One phenylalanine, at the end of a strand, offered a binder both an aromatic ring and a stretch of backbone for hydrogen bonding. It belonged to our target, the SseB protein N-terminal domain-containing protein from Leucobacter komagatae.

The target sequence: MIPPVLYLPMRMSDDGTSGADLRELPDGRRALLAYTALDRLALQCGEEQPWSLVGIEALAELKSEHKFDVVAFDPEIAPQLRVGGKLL

The starting nanobody: EVKLVESGGGLVQPGGSLRLSCAASGSISSFFVVGWYRQTPGKQRDLVADILGLDTISYGDSVKGRFTISRDNTKNTVYLQMNSLKPEDTAVYYCYGLKVSNSEYWGQGTQVTVSS

In silico complex, binder last:
Amino acid sequence: MIPPVLYLPMRMSDDGTSGADLRELPDGRRALLAYTALDRLALQCGEEQPWSLVGIEALAELKSEHKFDVVAFDPEIAPQLRVGGKLL
Amino acid sequence: EVKLVESGGGLVQPGGSLRLSCAASGSISSFFVVGWYRQTPGKQRDLVADILGLDTISYGDSVKGRFTISRDNTKNTVYLQMNSLKPEDTAVYYCYGLKVSNSEYWGQGTQVTVSS
């Protein structure tokens, strides 16, 4: 069951802008990382990982605007992919 | 470090079934995407099916309703059940994994041939 809000790990670009963490798949689709609970995000991405709340309605609007193609819910992240308490 | 090895390909008649397996040498849960792509000569690899995160599944349009992807984390294996096979499903099928580091892992491929 998907909760009414999701926790999105955020990435800071070199130019100071922030955005949701998107990963490109081999067929060109962009996958949005999302967590259904904050403690799950902290466990998988790290205690220092920046994040944002997004409601299901806002997420649906972002999808309709082609800001992402598919969602990866609650992905497991190996510890070596975290540095400084953040997702690489 | 992690190696993907496909099995289960072969020659089958139209309307038949095959089950592909992809065994990982390490933990398959270390991939945030696992799945299958296929390639015919002279064309790019096309999505067949994948699993993102916990259980978000996608299928290519031409295989929806006929193919089923599944994952067994205790066996570190991804499966592709292919039913109602057609000649146009003839291709090399590749197991695929993507880590959050953007590291891509591909198996060696297994040939599936659907012909009378």
């Amino acid at each position: 069951m998907i909760p009414p809000v999701l926790y999105l790990p955020m990435r800071m670009s070199d130019d100071g802008t922030s955005g949701a963490d998107l990963r490109e798949l081999p067929d060109g689709r962009r996958a949005l990382l999302a967590y259904t609970a904050l403690d799950r995000l902290a466990l998988q991405c790290g205690e220092e990982q920046p994040w944002s709340l997004v409601g299901i309605e806002a997420l649906a609007e972002l999808k309709s605007e082609h800001k992402f193609d598919v969602v990866a819910f609650d992905p497991e992240i190996a510890p070596q992919l975290r540095v400084g308490g953040k997702l690489l | 470090e992690v190696k993907l090895v496909e099995s289960g390909g072969g020659l089958v008649q139209p309307g038949g079934s095959l089950r592909l397996s992809c065994a990982a040498s390490g933990s398959i849960s270390s991939f945030f995407v696992v799945g299958w792509y296929r390639q015919t000569p002279g064309k790019q690899r096309d999505l067949v099916a994948d699993i993102l995160g916990l259980d978000t599944i996608s299928y290519g349009d031409s295989v929806k309703g006929r193919f089923t992807i599944s994952r067994d984390n205790t066996k570190n294996t991804v499966y592709l059940q292919m039913n109602s096979l057609k000649p146009e499903d003839t291709a090399v099928y590749y197991c695929y994994g993507l880590k959050v580091s953007n590291s891509e892992y591909w198996g060696q491929g297994t040939q599936v041939t659907v012909s009378s």

All structures and effects here came from computational prediction, and none was confirmed by experiment.

Numbering runs sequentially along each chain, without an antibody scheme. Mutations were always in the nanobody, and the partners they touched were the target's. Initially, CDR2 lay along the target strand from V70 to that phenylalanine, F73. CDR1 reached R23 and E76, CDR3 met I77, L81 and L87, and framework aromatics rested on P26. Each mutant was compared with the incumbent, the best design so far.

## Positions 32, 50, 52 and 53

We began with F32->Y in CDR1 and D50->E, L52->I and G53->L in CDR2. F32 had packed on target R23, L33 and A72, D50 had formed a salt bridge with R29, L52 had covered V70 and A72, and G53 had grazed A72, F73 and P75. Computed binding went down sharply. No reliable pose emerged, leaving the four effects inseparable.

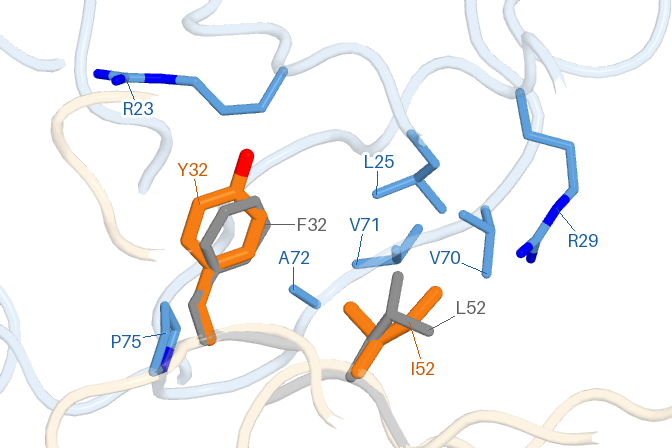
F32->Y and L52->I overlaid on the earlier pose near target R23, V70 and A72, with old side chains gray, new ones orange and target residues blue. In every panel, a dashed line is a polar contact in that particular model; the text goes by what most predictions agree on, which may be fewer bonds.

## Positions 50 and 58

D50->R and S58->D changed charges in CDR2, where D50 had paired with target R29 and S58 had brushed R29 and V70. The mutant was far less likely to bind, by the model, and could not be placed confidently. An arginine facing an arginine plausibly brought repulsion.

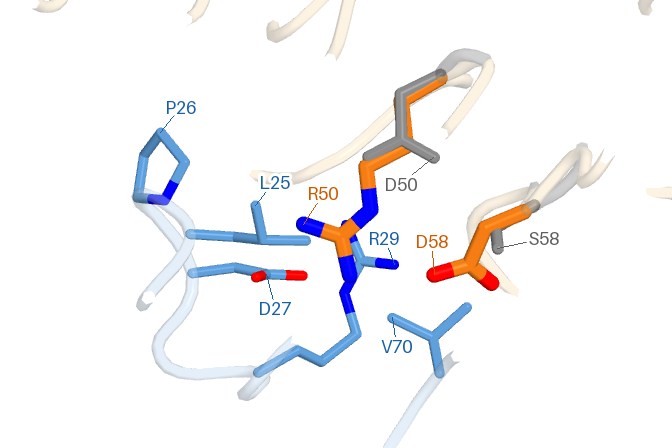
D50->R and S58->D overlaid on the earlier pose near target R29 and V70.

## Positions 50 and 53

D50->E and G53->L came back alone, altering the R29 partner and the glycine beside target F73. Predicted binding was greatly reduced, again without a dependable pose. This pair therefore sufficed: perhaps glutamate was too long, or leucine too bulky.

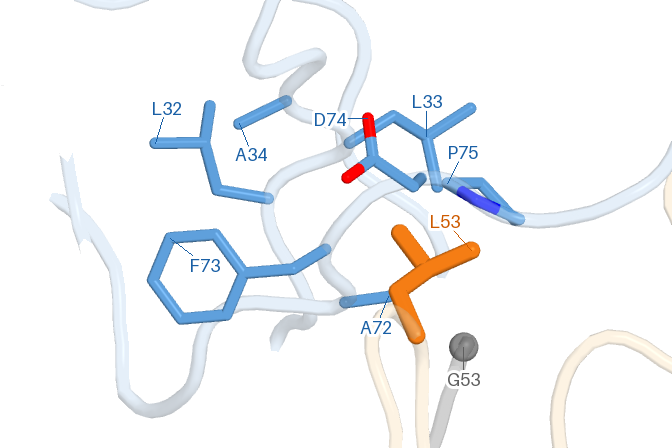
G53->L overlaid on the earlier pose near target A72, F73 and P75.

## Positions 34, 58 and 99

Next came V34->I, S58->N and K99->T, one per CDR. Only S58 had kept any contact, lightly, with target R29 and V70. Predicted binding was essentially unchanged, and the incumbent stayed. The new residues remained peripheral, although binder Y37 and T56 lost hydrogen bonds to the target backbone.

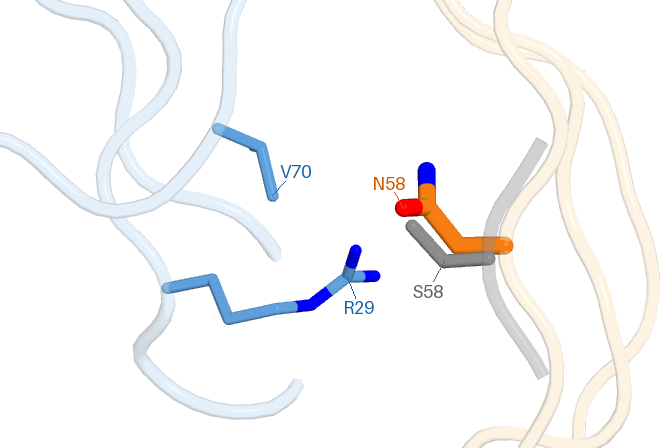
S58->N beside target R29 and V70.

## Positions 30 and 55

S30->T in CDR1 and D55->F in CDR2 replaced residues with no steady target contact. Computed binding went up, and this became the incumbent. T30 packed on target E76 and A78, and F55 on I2 and F73. Both probably helped by covering unused surface.

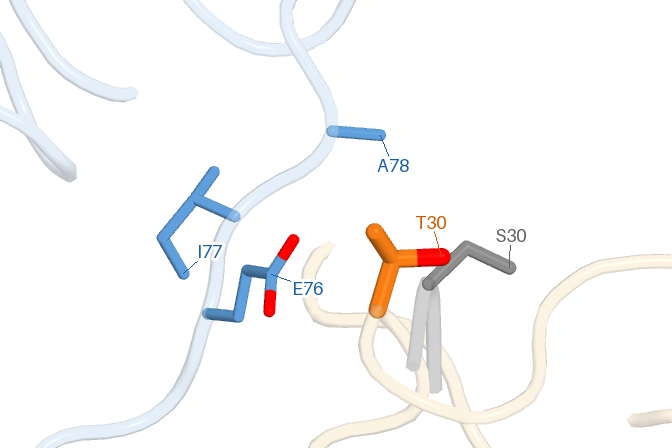
S30->T beside target E76, I77 and A78.

## Positions 32, 52 and 54

This mutant combined F32->L, L52->V and L54->T. In the incumbent, F32 lay on target R23, L25 and L33, L52 on V70 and A72, and L54 on D74, while bonding backbone to backbone with F73. The set was predicted to strengthen binding and was carried forward.

L32 met R23, L33 and P75, and V52 kept its partners. T54 added hydrogen bonds to the backbone of F73 and D74, suggesting that a hydroxyl suited this strand end, though it was not tested alone.

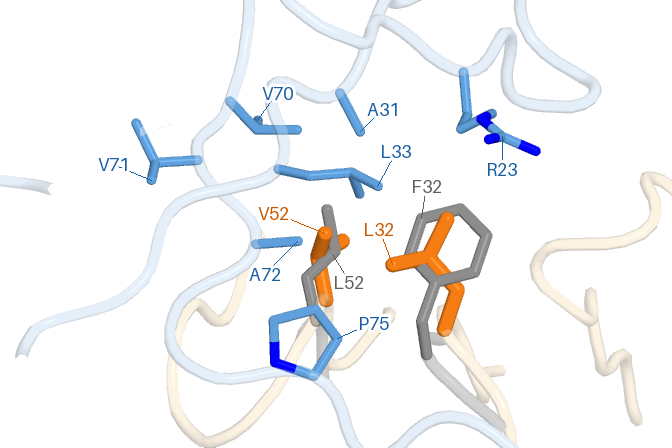
F32->L and L52->V near target R23, L33, V70 and A72.

## Positions 29, 53, 58 and 98

S29->K, G53->M, S58->Q and L98->R spanned all three CDRs. S29 had hydrogen-bonded to target E76 and S58 to R29, while G53 had skimmed A72 and F73, and L98 had skimmed E24 and L25. The model gave a much lower likelihood of binding and no trustworthy pose. Crowding at position 53 was again a suspect.

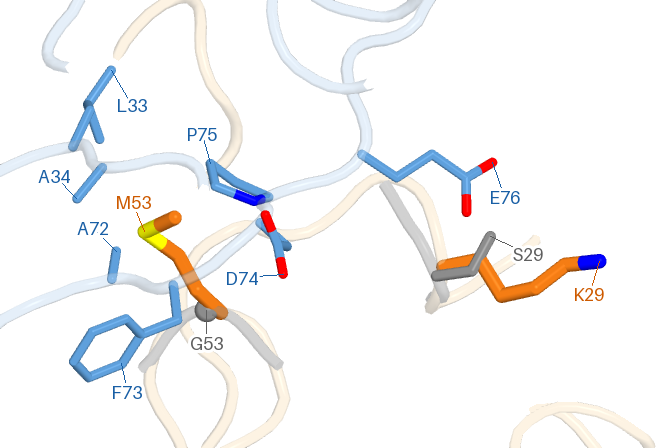
G53->M and S29->K overlaid on the earlier pose near target F73 and E76.

## Positions 29, 33, 56 and 58

S29->K returned with V33->A, T56->N and S58->N. The serines had bonded to target E76 and R29, V33 had brushed L25, and T56 had bonded to the V71 backbone. These mutations were expected to enhance affinity, and all four were kept.

K29 formed a salt bridge with E76, and N56 retained the V71 bond while packing on F73. Those gains probably outweighed the bond lost at position 58. Lysine alone was thus unlikely to explain the previous collapse.

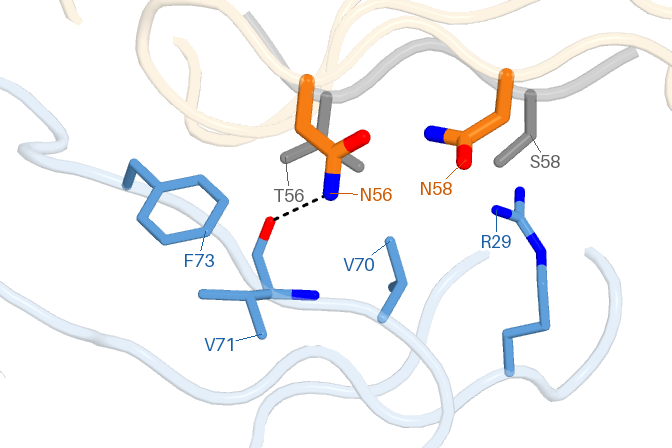
T56->N and S58->N near target R29, V70, V71 and F73.

## Positions 30, 52, 55 and 56

T30->S, V52->L, F55->D and N56->T restored starting residues. T30 had touched target E76 and A78, while the others had lined V70 through F73, with F55 also reaching I2. Predicted binding was reduced. D55 made no steady contact, T56 only grazed the strand and S30 kept just A78, so lost packing was the likely cause.

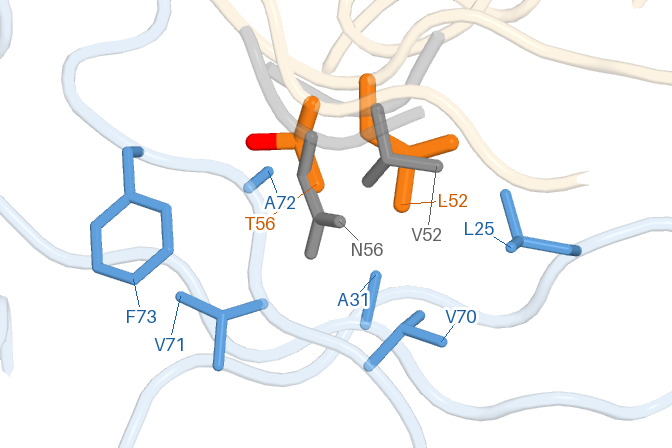
V52->L and N56->T along target V70 to F73.

## Positions 50 and 55

D50->G and F55->G removed the side chains facing target R29 and the I2/F73 patch. Computed binding fell steeply, with no convincing pose. Losing a salt bridge and an aromatic contact together, perhaps with a floppier CDR2, could explain it.

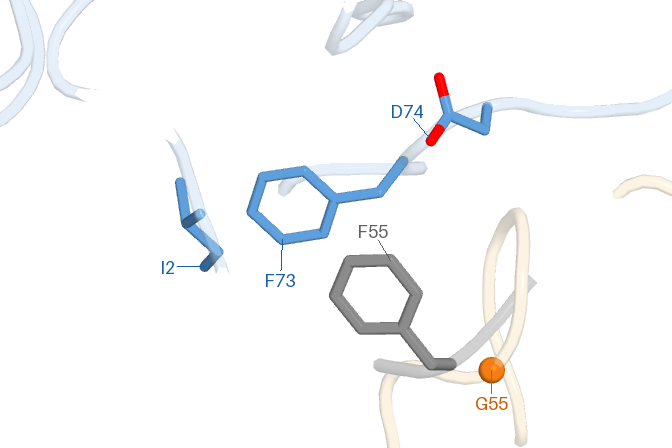
F55->G overlaid on the earlier pose near target I2, F73 and D74.

## Positions 101 and 104

In CDR3, S101->P and E104->R replaced residues that had packed on target L81 and brushed P26, respectively. The pair was predicted to weaken binding. P101 left L81 and took over binder V100's backbone bond to R23, while R104 bonded to the E24 backbone. Proline may have shifted the loop unfavorably.

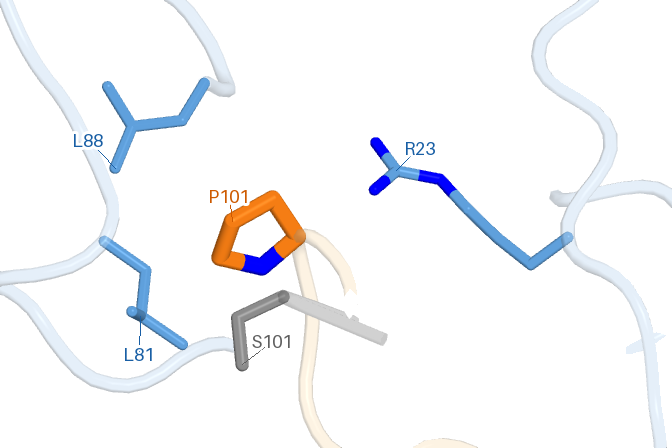
S101->P near target R23, L81 and L88.

## Positions 33, 55 and 100

Then came A33->S, F55->D and V100->N. A33 had grazed target L25, F55 had covered I2 and F73, and V100 had nestled among R23, I77, L81 and L87. The mutant was less likely to bind, by the model. D55 lost both partners, and N100 kept only I77 and the backbone bond to R23. Polar groups apparently suited these greasy patches poorly.

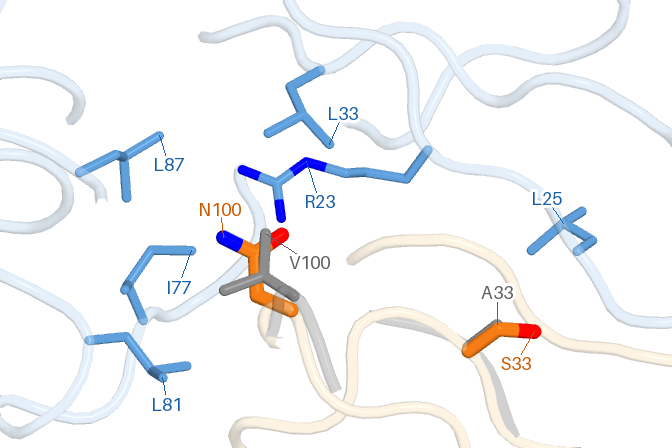
V100->N and A33->S near target R23, L25, I77, L81 and L87.

## Positions 30 and 54

T30->S and T54->I altered the threonines that had packed on target E76 and A78 and bonded to the F73 and D74 backbone. Computed binding went down. S30 barely reached E76, and I54 kept the backbone pairing but lacked the hydroxyl for the extra bonds. Either loss could have mattered.

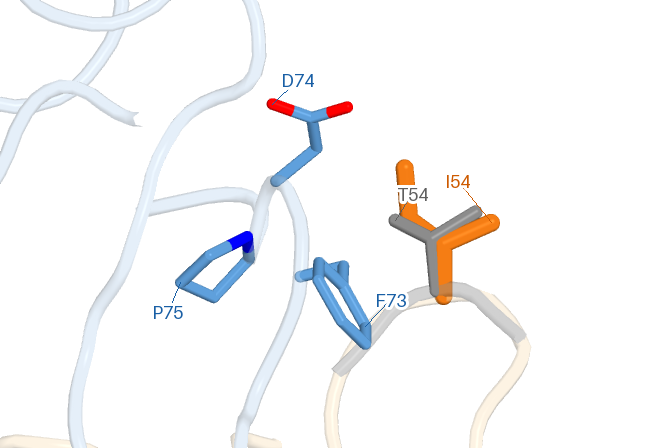
T54->I beside target F73, D74 and P75.

## Positions 55, 96 and 100

F55->L, Y96->Q and V100->E changed residues resting on target I2 and F73, on P26, and on the patch around I77, respectively. They were expected to reduce affinity greatly. Q96 still met P26, but L55 lost I2, and E100 lost L81 and L87. A charge against that hydrophobic patch was probably costly.

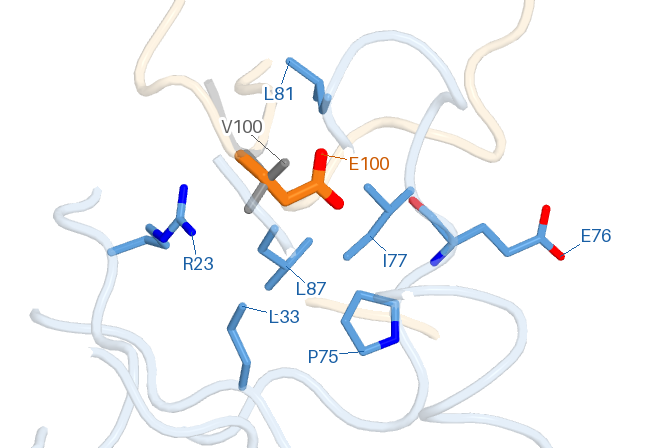
V100->E near target R23, I77, L81 and L87.

## Positions 29, 30, 52 and 54

K29->S, T30->S, V52->L and T54->I revisited the contacts with target E76, A78 and the strand from V70 onward. Predicted binding dropped far below the incumbent's. The salt bridge became a hydrogen bond, and S30 and I54 lost contacts as before. L52 touched more residues than valine had, without making up the deficit.

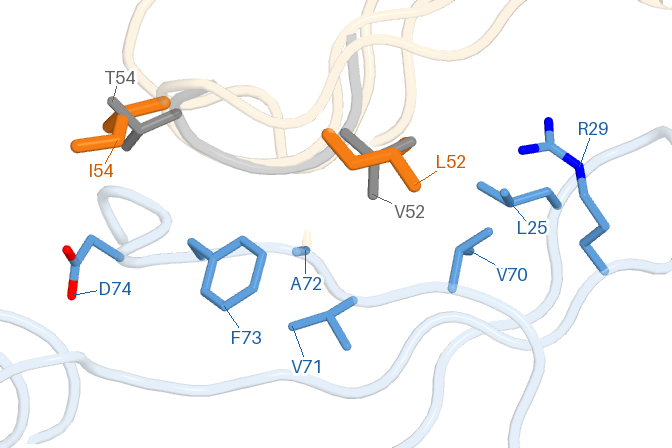
V52->L and T54->I near target L25 and V70 to D74.

## Positions 96 and 98

Y96->A and L98->I changed CDR3 residues that had packed on target P26 and L25, respectively. Predicted binding was improved, giving a new incumbent. A96 made no steady contact, but I98 covered both L25 and P26. Binder L32 and A33 settled onto L25, with L32 leaving target L33 and P75, and binder E104 packed on P26. Removing the ring may have let the loops sit closer.

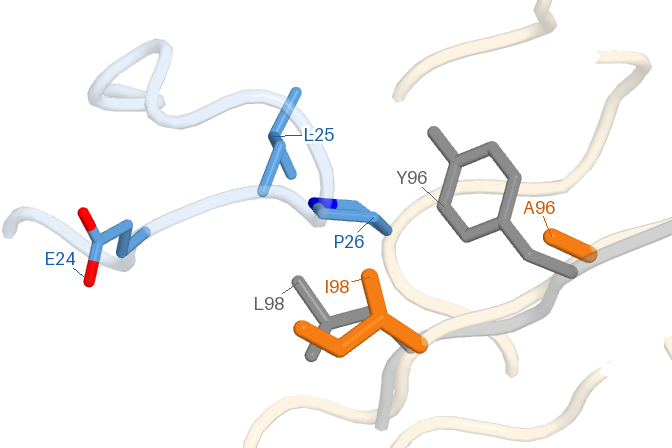
L98->I and Y96->A near target E24, L25 and P26.

## What the target wants

That mutant was the best overall, with a confidently modelled interface and predicted binding far above the start.

Its sequence: EVKLVESGGGLVQPGGSLRLSCAASGSIKTFLAVGWYRQTPGKQRDLVADIVGTFNINYGDSVKGRFTISRDNTKNTVYLQMNSLKPEDTAVYYCAGIKVSNSEYWGQGTQVTVSS

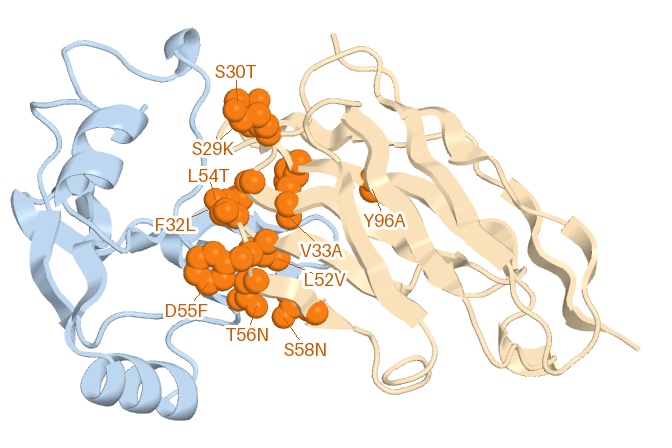
The final complex, with the target pale blue, the binder pale orange and side chains that differ from the start as orange spheres.

Mutations always came in groups, so individual preferences remain inferences. Along the target strand, the predictions favored a compact valine at binder position 52, a hydroxyl at 54 for the F73 and D74 backbone, an aromatic ring at 55 over I2 and F73, and asparagine at 56 for the V71 backbone. They favored complementary charges, with binder D50 facing target R29 and binder K29 facing E76, helped by T30 beside it.

Elsewhere they favored hydrophobic packing: binder L32, A33 and I98 on target L25, framework Y37 and W106 on P26, and V100 against I77 and L87. Position 96 did not need its ring. The changes to avoid, on these predictions, were replacing D50, enlarging G53, giving up F55, and making position 100 polar or charged.